Q: The target is a thioesterase domain-containing protein from Rhodobacterales: MIAIETAQDFLKDNFAQWILDMGIEVTDMSDDGATLEIPITPHIERVGGIVCGQALSSLADTAMVFACFSAMDGFKPVATTNLETRFLSGAKGERITCAARVIKQGRSLIFCEATLTAMPSARAVASASATFFVPN

The starting design is a 70-residue minibinder: GPVTLDEILDKMDDAVVKASDEMKATGESSASVTVIDPEGRLEVDLDMTVDYDGDILLSADLEFKLTFNN

Modelled complex:
């Protein structure tokens, strides 16, 4: 199982600066999942004071990639082949928590889902799914 | 019996493995393959294209078509 500190270091060393500028932190790594979190700050809010969809989708994609790392027990490169995000409610609060998990792991495909929750209210604000290709 | 979700996902994965093996054998960056359930309940057609810069995977485009026969 990948340690949280190791996952956080990988994130800092290997992801685009604009992703890192959201303040992403890895808060949990499990056998087939990962939880990532961002603070809600003005630079990711849109008119109306809610978190923009681009931030939510980017967080979900990143979290599901880390769920793949957990399931593979390693930082093997993966490619997102599709990403779908459903926006359920306006996202306001102090932070967004994204819990991602692997729903099916094949030899070359990993299917994932994620739930995005605004905290501290615990309101579900988005759900996401994605499929990842694992090169051999 | 009816095809389960688990069986569908397994067959999709089988198709990707088959396409990957064909690309390794041919040296091509794309392949089109068909995988059929032994009982004929599910056919998976896959068109797959990968893009590498050296050893770095840049992208993968996978287009699936599933045909169900009961």

Where do the two meet?

A: The binder's first helix and its second and third strands lie against target strands and neighbouring loops. The target offers a hydrophobic patch of L109, F111 and F133, with K104 and the G106 to S108 loop beside the helix, and A79, T81 and P135 beside the third strand. All structures and effects on binding described here are computed predictions, not laboratory measurements.

Q: One candidate changes L to Y at position 9, where the helix rests on the target's K104 and F111. Is this variant going to bind worse?

A: No, it is predicted to bind about equally, so the starting design remains the parent, the design that mutations build on. Y9 keeps both contacts and reaches the target's I103, while the binder's V50 loses target F133. The gain and loss may cancel.

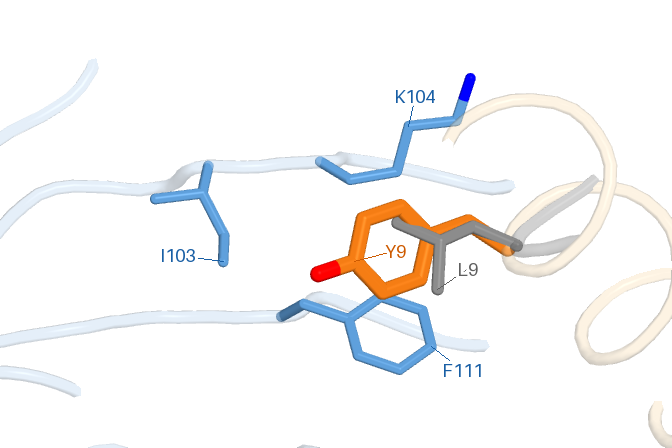
L to Y at position 9, with the old side chain gray, the new one orange, and target I103, K104 and F111 blue. These views use one predicted model apiece and draw its polar contacts as dashes; the text follows the consensus of the predictions, so the two can differ.

Q: Take V to I at position 16 with Y to W at 52. The helix valine touches target S108, L109 and F133, and the strand tyrosine grazes target P135. Does the pair tend to improve or spoil binding?

A: It tends to spoil it in the prediction, and the parent stays. The candidate has no reliable placement on the target, so contacts cannot explain this. Both side chains grow, which makes crowding one possibility.

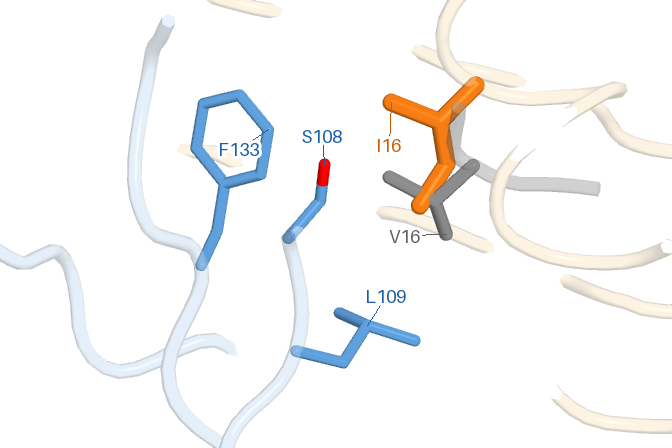
V to I at position 16, beside target S108, L109 and F133.

Q: That same valine goes from V to A at position 16, with S to N at 29, a loop position without steady target contact. Would you expect this to loosen the binder's hold?

A: No, the predicted hold tightens greatly, and this becomes the parent. A16 touches only target L109, which the binder's L62 now reaches too, while its V50 leaves target F133. N29 makes no lasting contact. A smaller residue at 16 may let the binder settle better, though neither mutation is tried alone.

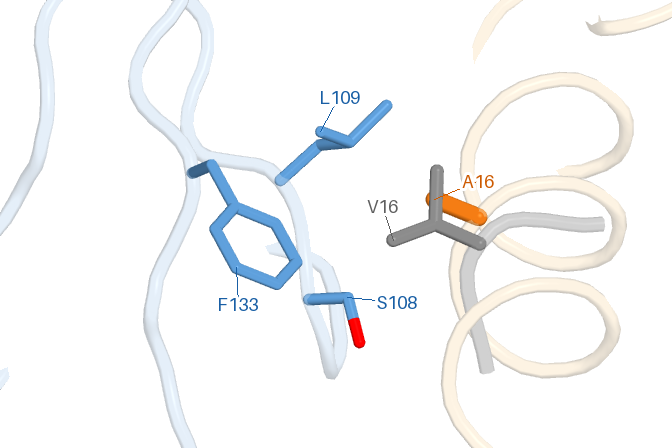
V to A at position 16, beside target S108, L109 and F133.

Q: In this parent, D10 on the helix only brushes target K104, and M48 on the second strand lies against target F133. Would D to W at position 10 with M to D at 48 hurt how the binder sticks?

A: Yes, it's predicted to hurt badly, and both are dropped. No dependable bound arrangement emerges. Burying a charged aspartate against a phenyl ring is probably costly, but the tryptophan may contribute.

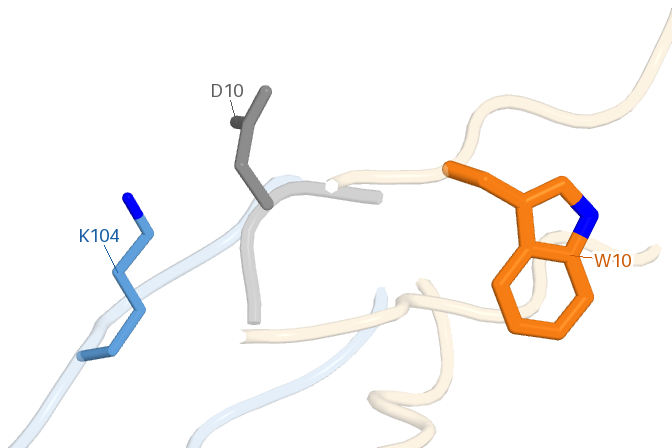
D to W at position 10, laid onto the parent's pose near target K104.

Q: Consider three helix mutations: L to W at position 9, D to T at 13 and K to Y at 24. L9 sits on target K104 and F111, and K24 skims target N136. D13 touches target G106 and hydrogen-bonds to the backbone of R107, S108 and L109. Would these make the binder better?

A: Probably not; it looks far worse in the model, and the parent stays. The binder cannot be placed with confidence. Aspartate suits a loop presenting backbone NH groups, and threonine probably cannot replace that grip, although the other mutations could also matter.

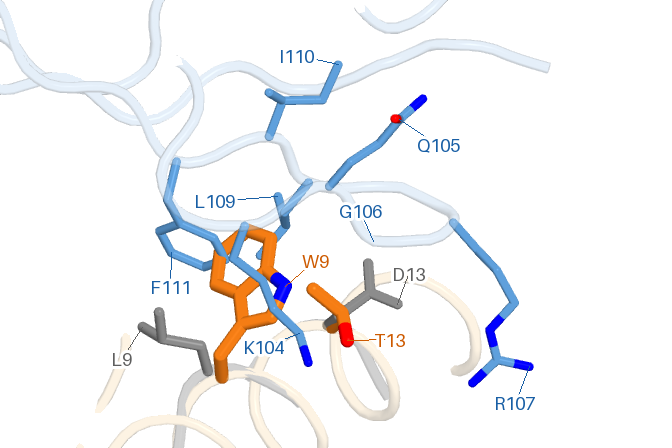
D to T at position 13 and L to W at 9, laid onto the parent's pose near target K104, G106, R107, L109 and F111.

Q: Suppose S to V at position 20, R to K at 41 and D to N at 53 were present. The helix serine lightly touches target S108 and F133; the others, in a loop and the second strand, have no steady contact. Would this be a poorer binder?

A: No, it is predicted to be about as good as before, and the mutations are not kept. V20 rests against target F133, but the added hydrophobic contact brings no evident benefit in this combination.

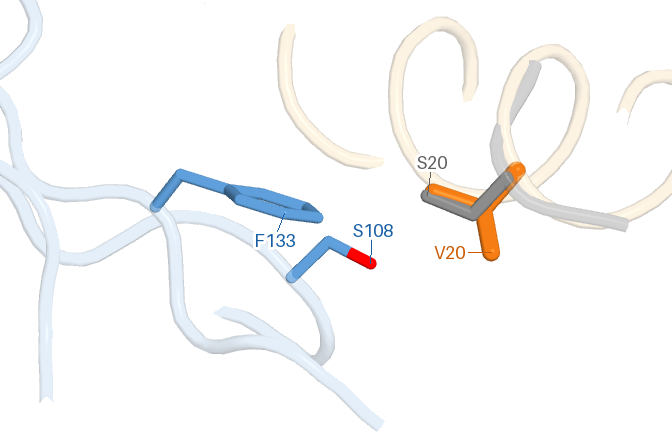
S to V at position 20, beside target S108 and F133.

Q: Another candidate has D to P at position 10, M to D at 48 and L to P at 57. D10 grazes target K104, M48 meets target F133, and L57 on the third strand covers target A79, F133 and P135. Is it going to bind worse?

A: Yes, far worse by prediction, so it is discarded. There is no trustworthy pose to inspect. Proline lacks the backbone NH that helices and sheets use for hydrogen bonding, so the fold may suffer, on top of a charge arriving at the hydrophobic patch.

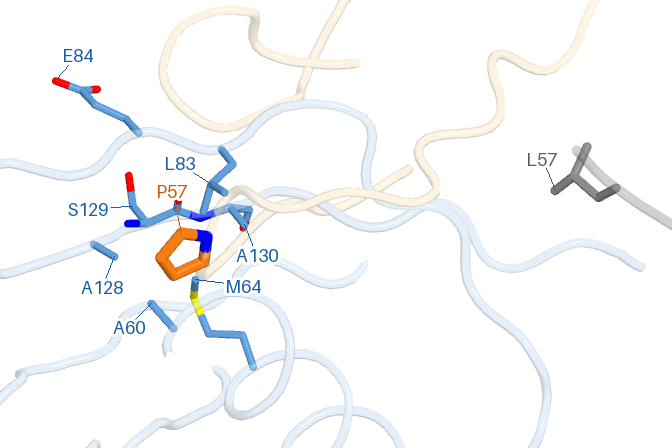
L to P at position 57, laid onto the parent's pose, with target residues including A60, M64, L83 and A130.

Q: What about D to E at position 10, at the fringe of target K104, with M to R at 48, against target F133? Does that tend to improve or spoil binding?

A: It is predicted to spoil it severely, and the parent stays. E10 still grazes K104 and R48 still lies on F133, but the binder's L62 loses target L109. Methionine probably suits that ring better than a charged residue, though every change at 48 so far comes with one at 10.

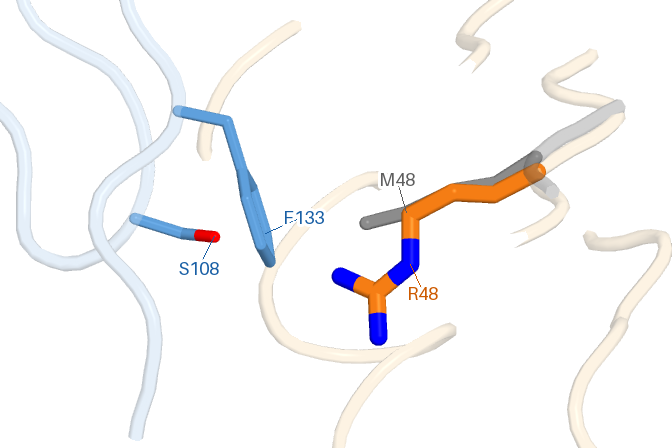
M to R at position 48, beside target S108 and F133.

Q: Would you expect L to V at position 9 alone, where leucine contacts target K104 and F111, to loosen the hold?

A: Yes, the modelled hold loosens greatly, so leucine stays. V9 touches the same residues, yet the binder's L62 comes off target L109. Valine is shorter and less comfortable in a helix, so it may fill the space poorly and shift the binder.

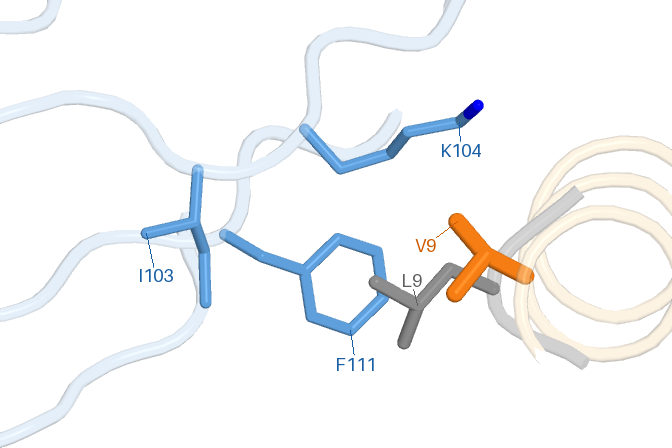
L to V at position 9, beside target I103, K104 and F111.

Q: The binder's A60, on the third strand, sits against target F133. Would A to N at position 60 hurt how it sticks?

A: Yes, it's predicted to hurt, and alanine stays. N60 only skims target A79, T80, T81 and F133. The binder's V50 gains target F133 and its Y52 gains P135, while its L57 loses P135 and its L62 loses L109. A larger, polar residue seems to disturb how the sheet sits.

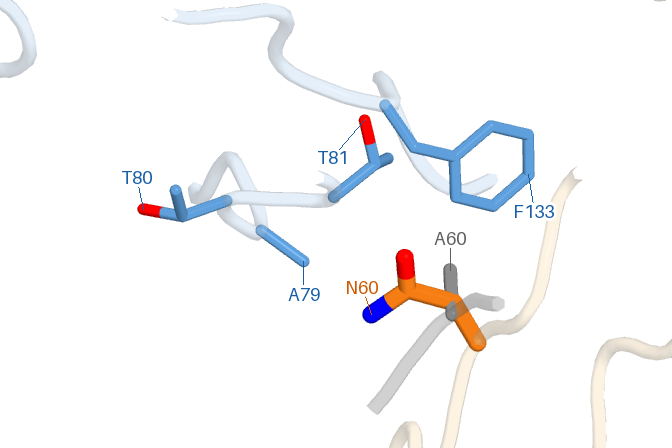
A to N at position 60, beside target A79, T80, T81 and F133.

Q: D6 on the helix forms a salt bridge with target K104, which L9 touches along with target F111. Would D to W at position 6 with L to V at 9 make the binder better?

A: Probably not; the prediction looks far worse, and neither is kept. W6 has no steady contact, while V9 keeps leucine's partners. The binder's M12, L57 and L62 lose target F111, F133 and L109 respectively, although its S20 gains F133 and a hydrogen bond to the target's N136 backbone. V9 alone already does great harm, so the cost of losing the salt bridge is unclear.

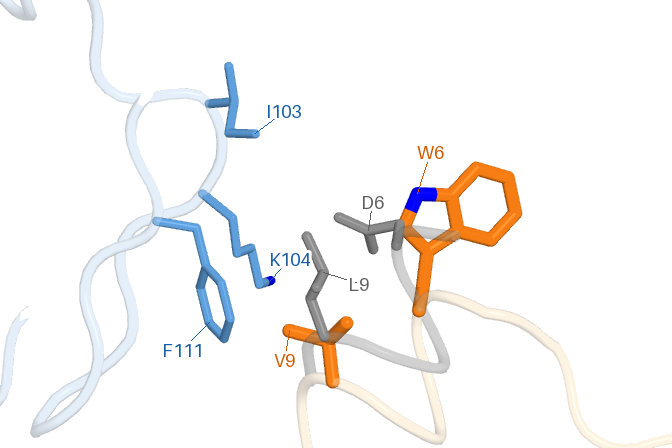
L to V at position 9 and D to W at 6, beside target I103, K104 and F111.

Q: Suppose L to Y at position 9 were present in the current parent, which carries A16 and N29 and whose leucine still meets target K104 and F111. Would it become a poorer binder?

A: No, a better one by prediction, and it becomes the parent. Y9 again adds target I103, but now the binder's V50 gains target F133 and its L57 gains V78. The same mutation makes no difference in the starting design, so the ring's benefit probably depends on how the rest of the binder sits.

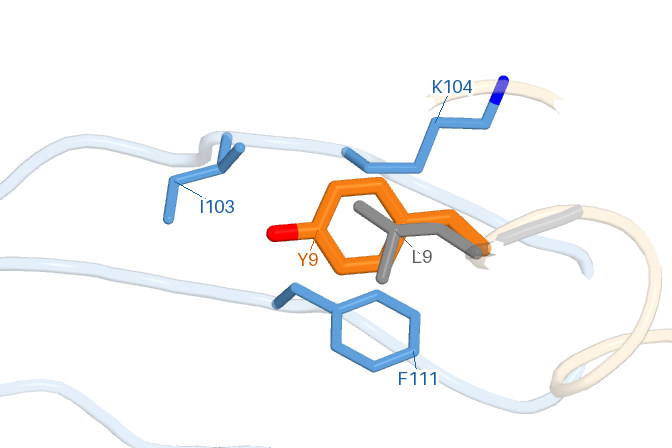
L to Y at position 9, beside target I103, K104 and F111.

Q: Now take V to T at position 17, S to A at 20 and I to R at 56. On the helix, V17 leans on target R107, and S20 brushes target S108, F133 and N136. I56, on the third strand, has no steady contact. Is this variant going to bind worse?

A: No, it is predicted to bind better, and all three carry forward. T17 keeps R107 and adds a hydrogen bond to target S108, while A20 and R56 make no lasting contact. Threonine offers valine's shape plus a hydroxyl, which plausibly suits this polar loop, but its share of the gain is not isolated.

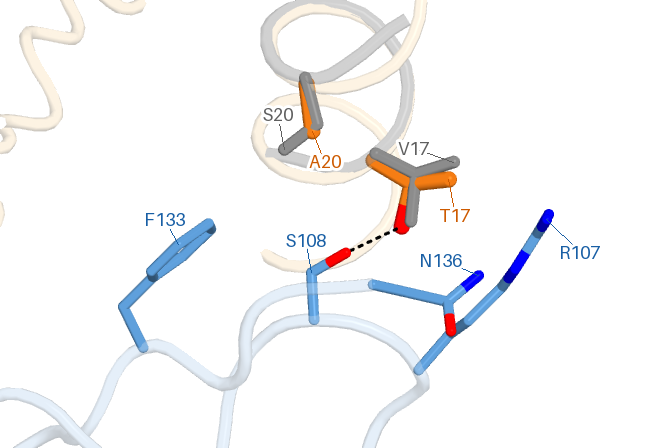
V to T at position 17 and S to A at 20, beside target R107, S108, F133 and N136.

Q: Does P to K at position 2, in a loop, with S to T at 32, on the first strand, tend to improve or spoil binding? Neither old residue steadily touches the target.

A: It seems to do neither in the model, so the parent stays. The new residues also remain out of contact, which probably explains it.

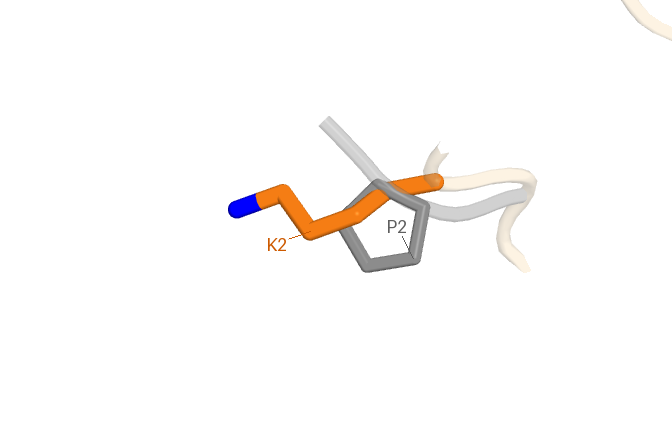
P to K at position 2, with no target residue near enough to draw.

Q: The binder's T17 touches target R107 and hydrogen-bonds to S108. Would you expect T to E at position 17 to loosen the hold?

A: Yes, the predicted hold loosens, and threonine stays. E17 forms a salt bridge with R107 but gives up the packing and the bond to S108. An exposed charge pair may be worth less than that close fit.

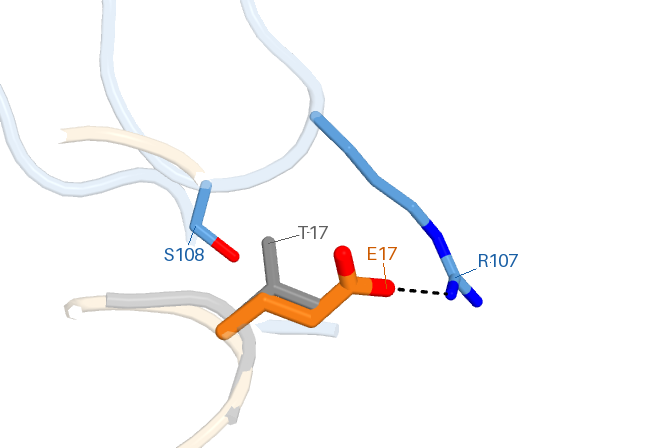
T to E at position 17, beside target R107 and S108.

Q: Would E to I at position 22, a helix site with no steady target contact, hurt how the binder sticks?

A: No, the model suggests no real effect, and the parent stays. I22 finds no partner on the target either, so the extra hydrophobic surface apparently goes unused.

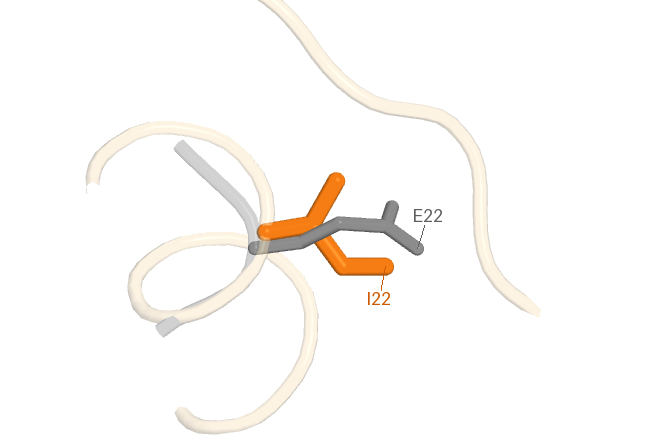
E to I at position 22, with no target residue near enough to draw.

Q: Would E to K at position 28, D to S at 61 and E to N at 63 make the binder better? The first is in a loop, the others are on the third strand, and none holds a target contact.

A: Probably not; predicted binding looks unchanged, and they are not kept. The replacements stay off the interface, suggesting that these negative charges matter little to it.

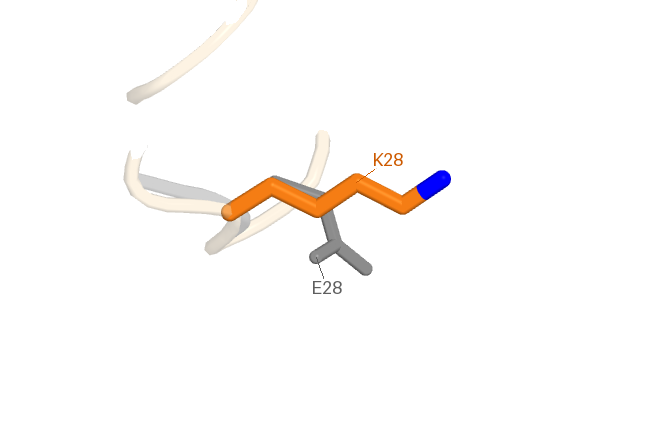
E to K at position 28, with no target residue near enough to draw.

Q: Suppose D to S at position 61 and E to N at 63 came with P to A at 38, another loop residue without steady contact. Would the binder become poorer?

A: No, it is expected to be about as good as before, and the parent stays. None of the new side chains engages the target, which is the likely reason.

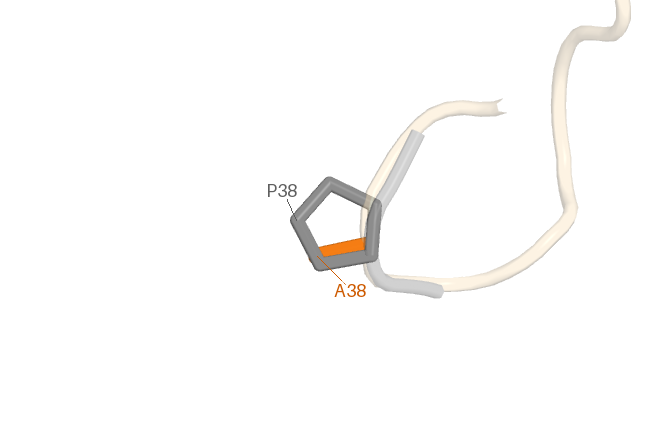
P to A at position 38, with no target residue near enough to draw.

Q: Which design comes out best overall?

A: The one carrying Y9, A16, T17, A20, N29 and R56, which has a confidently modelled interface and is predicted to bind far better than the start: GPVTLDEIYDKMDDAATKAADEMKATGENSASVTVIDPEGRLEVDLDMTVDYDGDRLLSADLEFKLTFNN

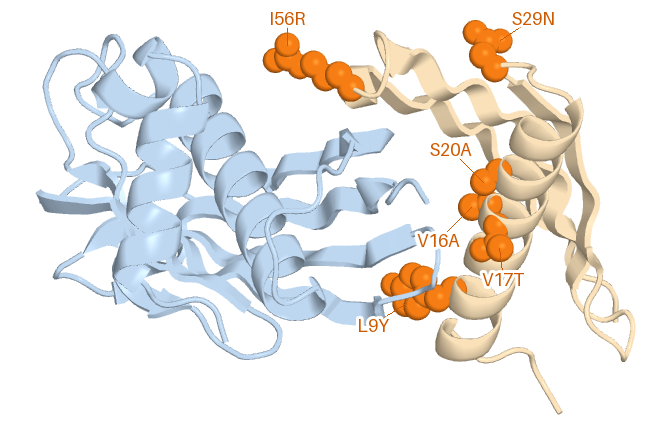
The whole final complex, with the target pale blue, the binder pale orange, and side chains that differ from the start as orange spheres.

Q: What does this target want from a binder?

A: Along the helix, the predictions favor tyrosine at 9 against target I103, K104 and F111, in combination with a small alanine at 16 against target L109. The binder's M12 also covers F111, and its D6 and D10 pair with K104, though their separate value is untested. At the target's G106 to L109 stretch, the favored design uses short polar side chains: D13 bonds to the backbone and T17 to S108.

On the binder's strands, the predictions favor a nonpolar face. M48, V50 and a small A60 meet target F133, L57 covers target V78, A79 and P135, L62 meets target T81, and F64 meets target L109.

They argue against valine at 9, glutamate at 17 and asparagine at 60. Less certainly, because these come in combinations, they disfavor a charge at 48, isoleucine at 16, losing D13, and prolines in the helix or strands. Mutations confined to positions away from the interface leave predicted binding about where it is.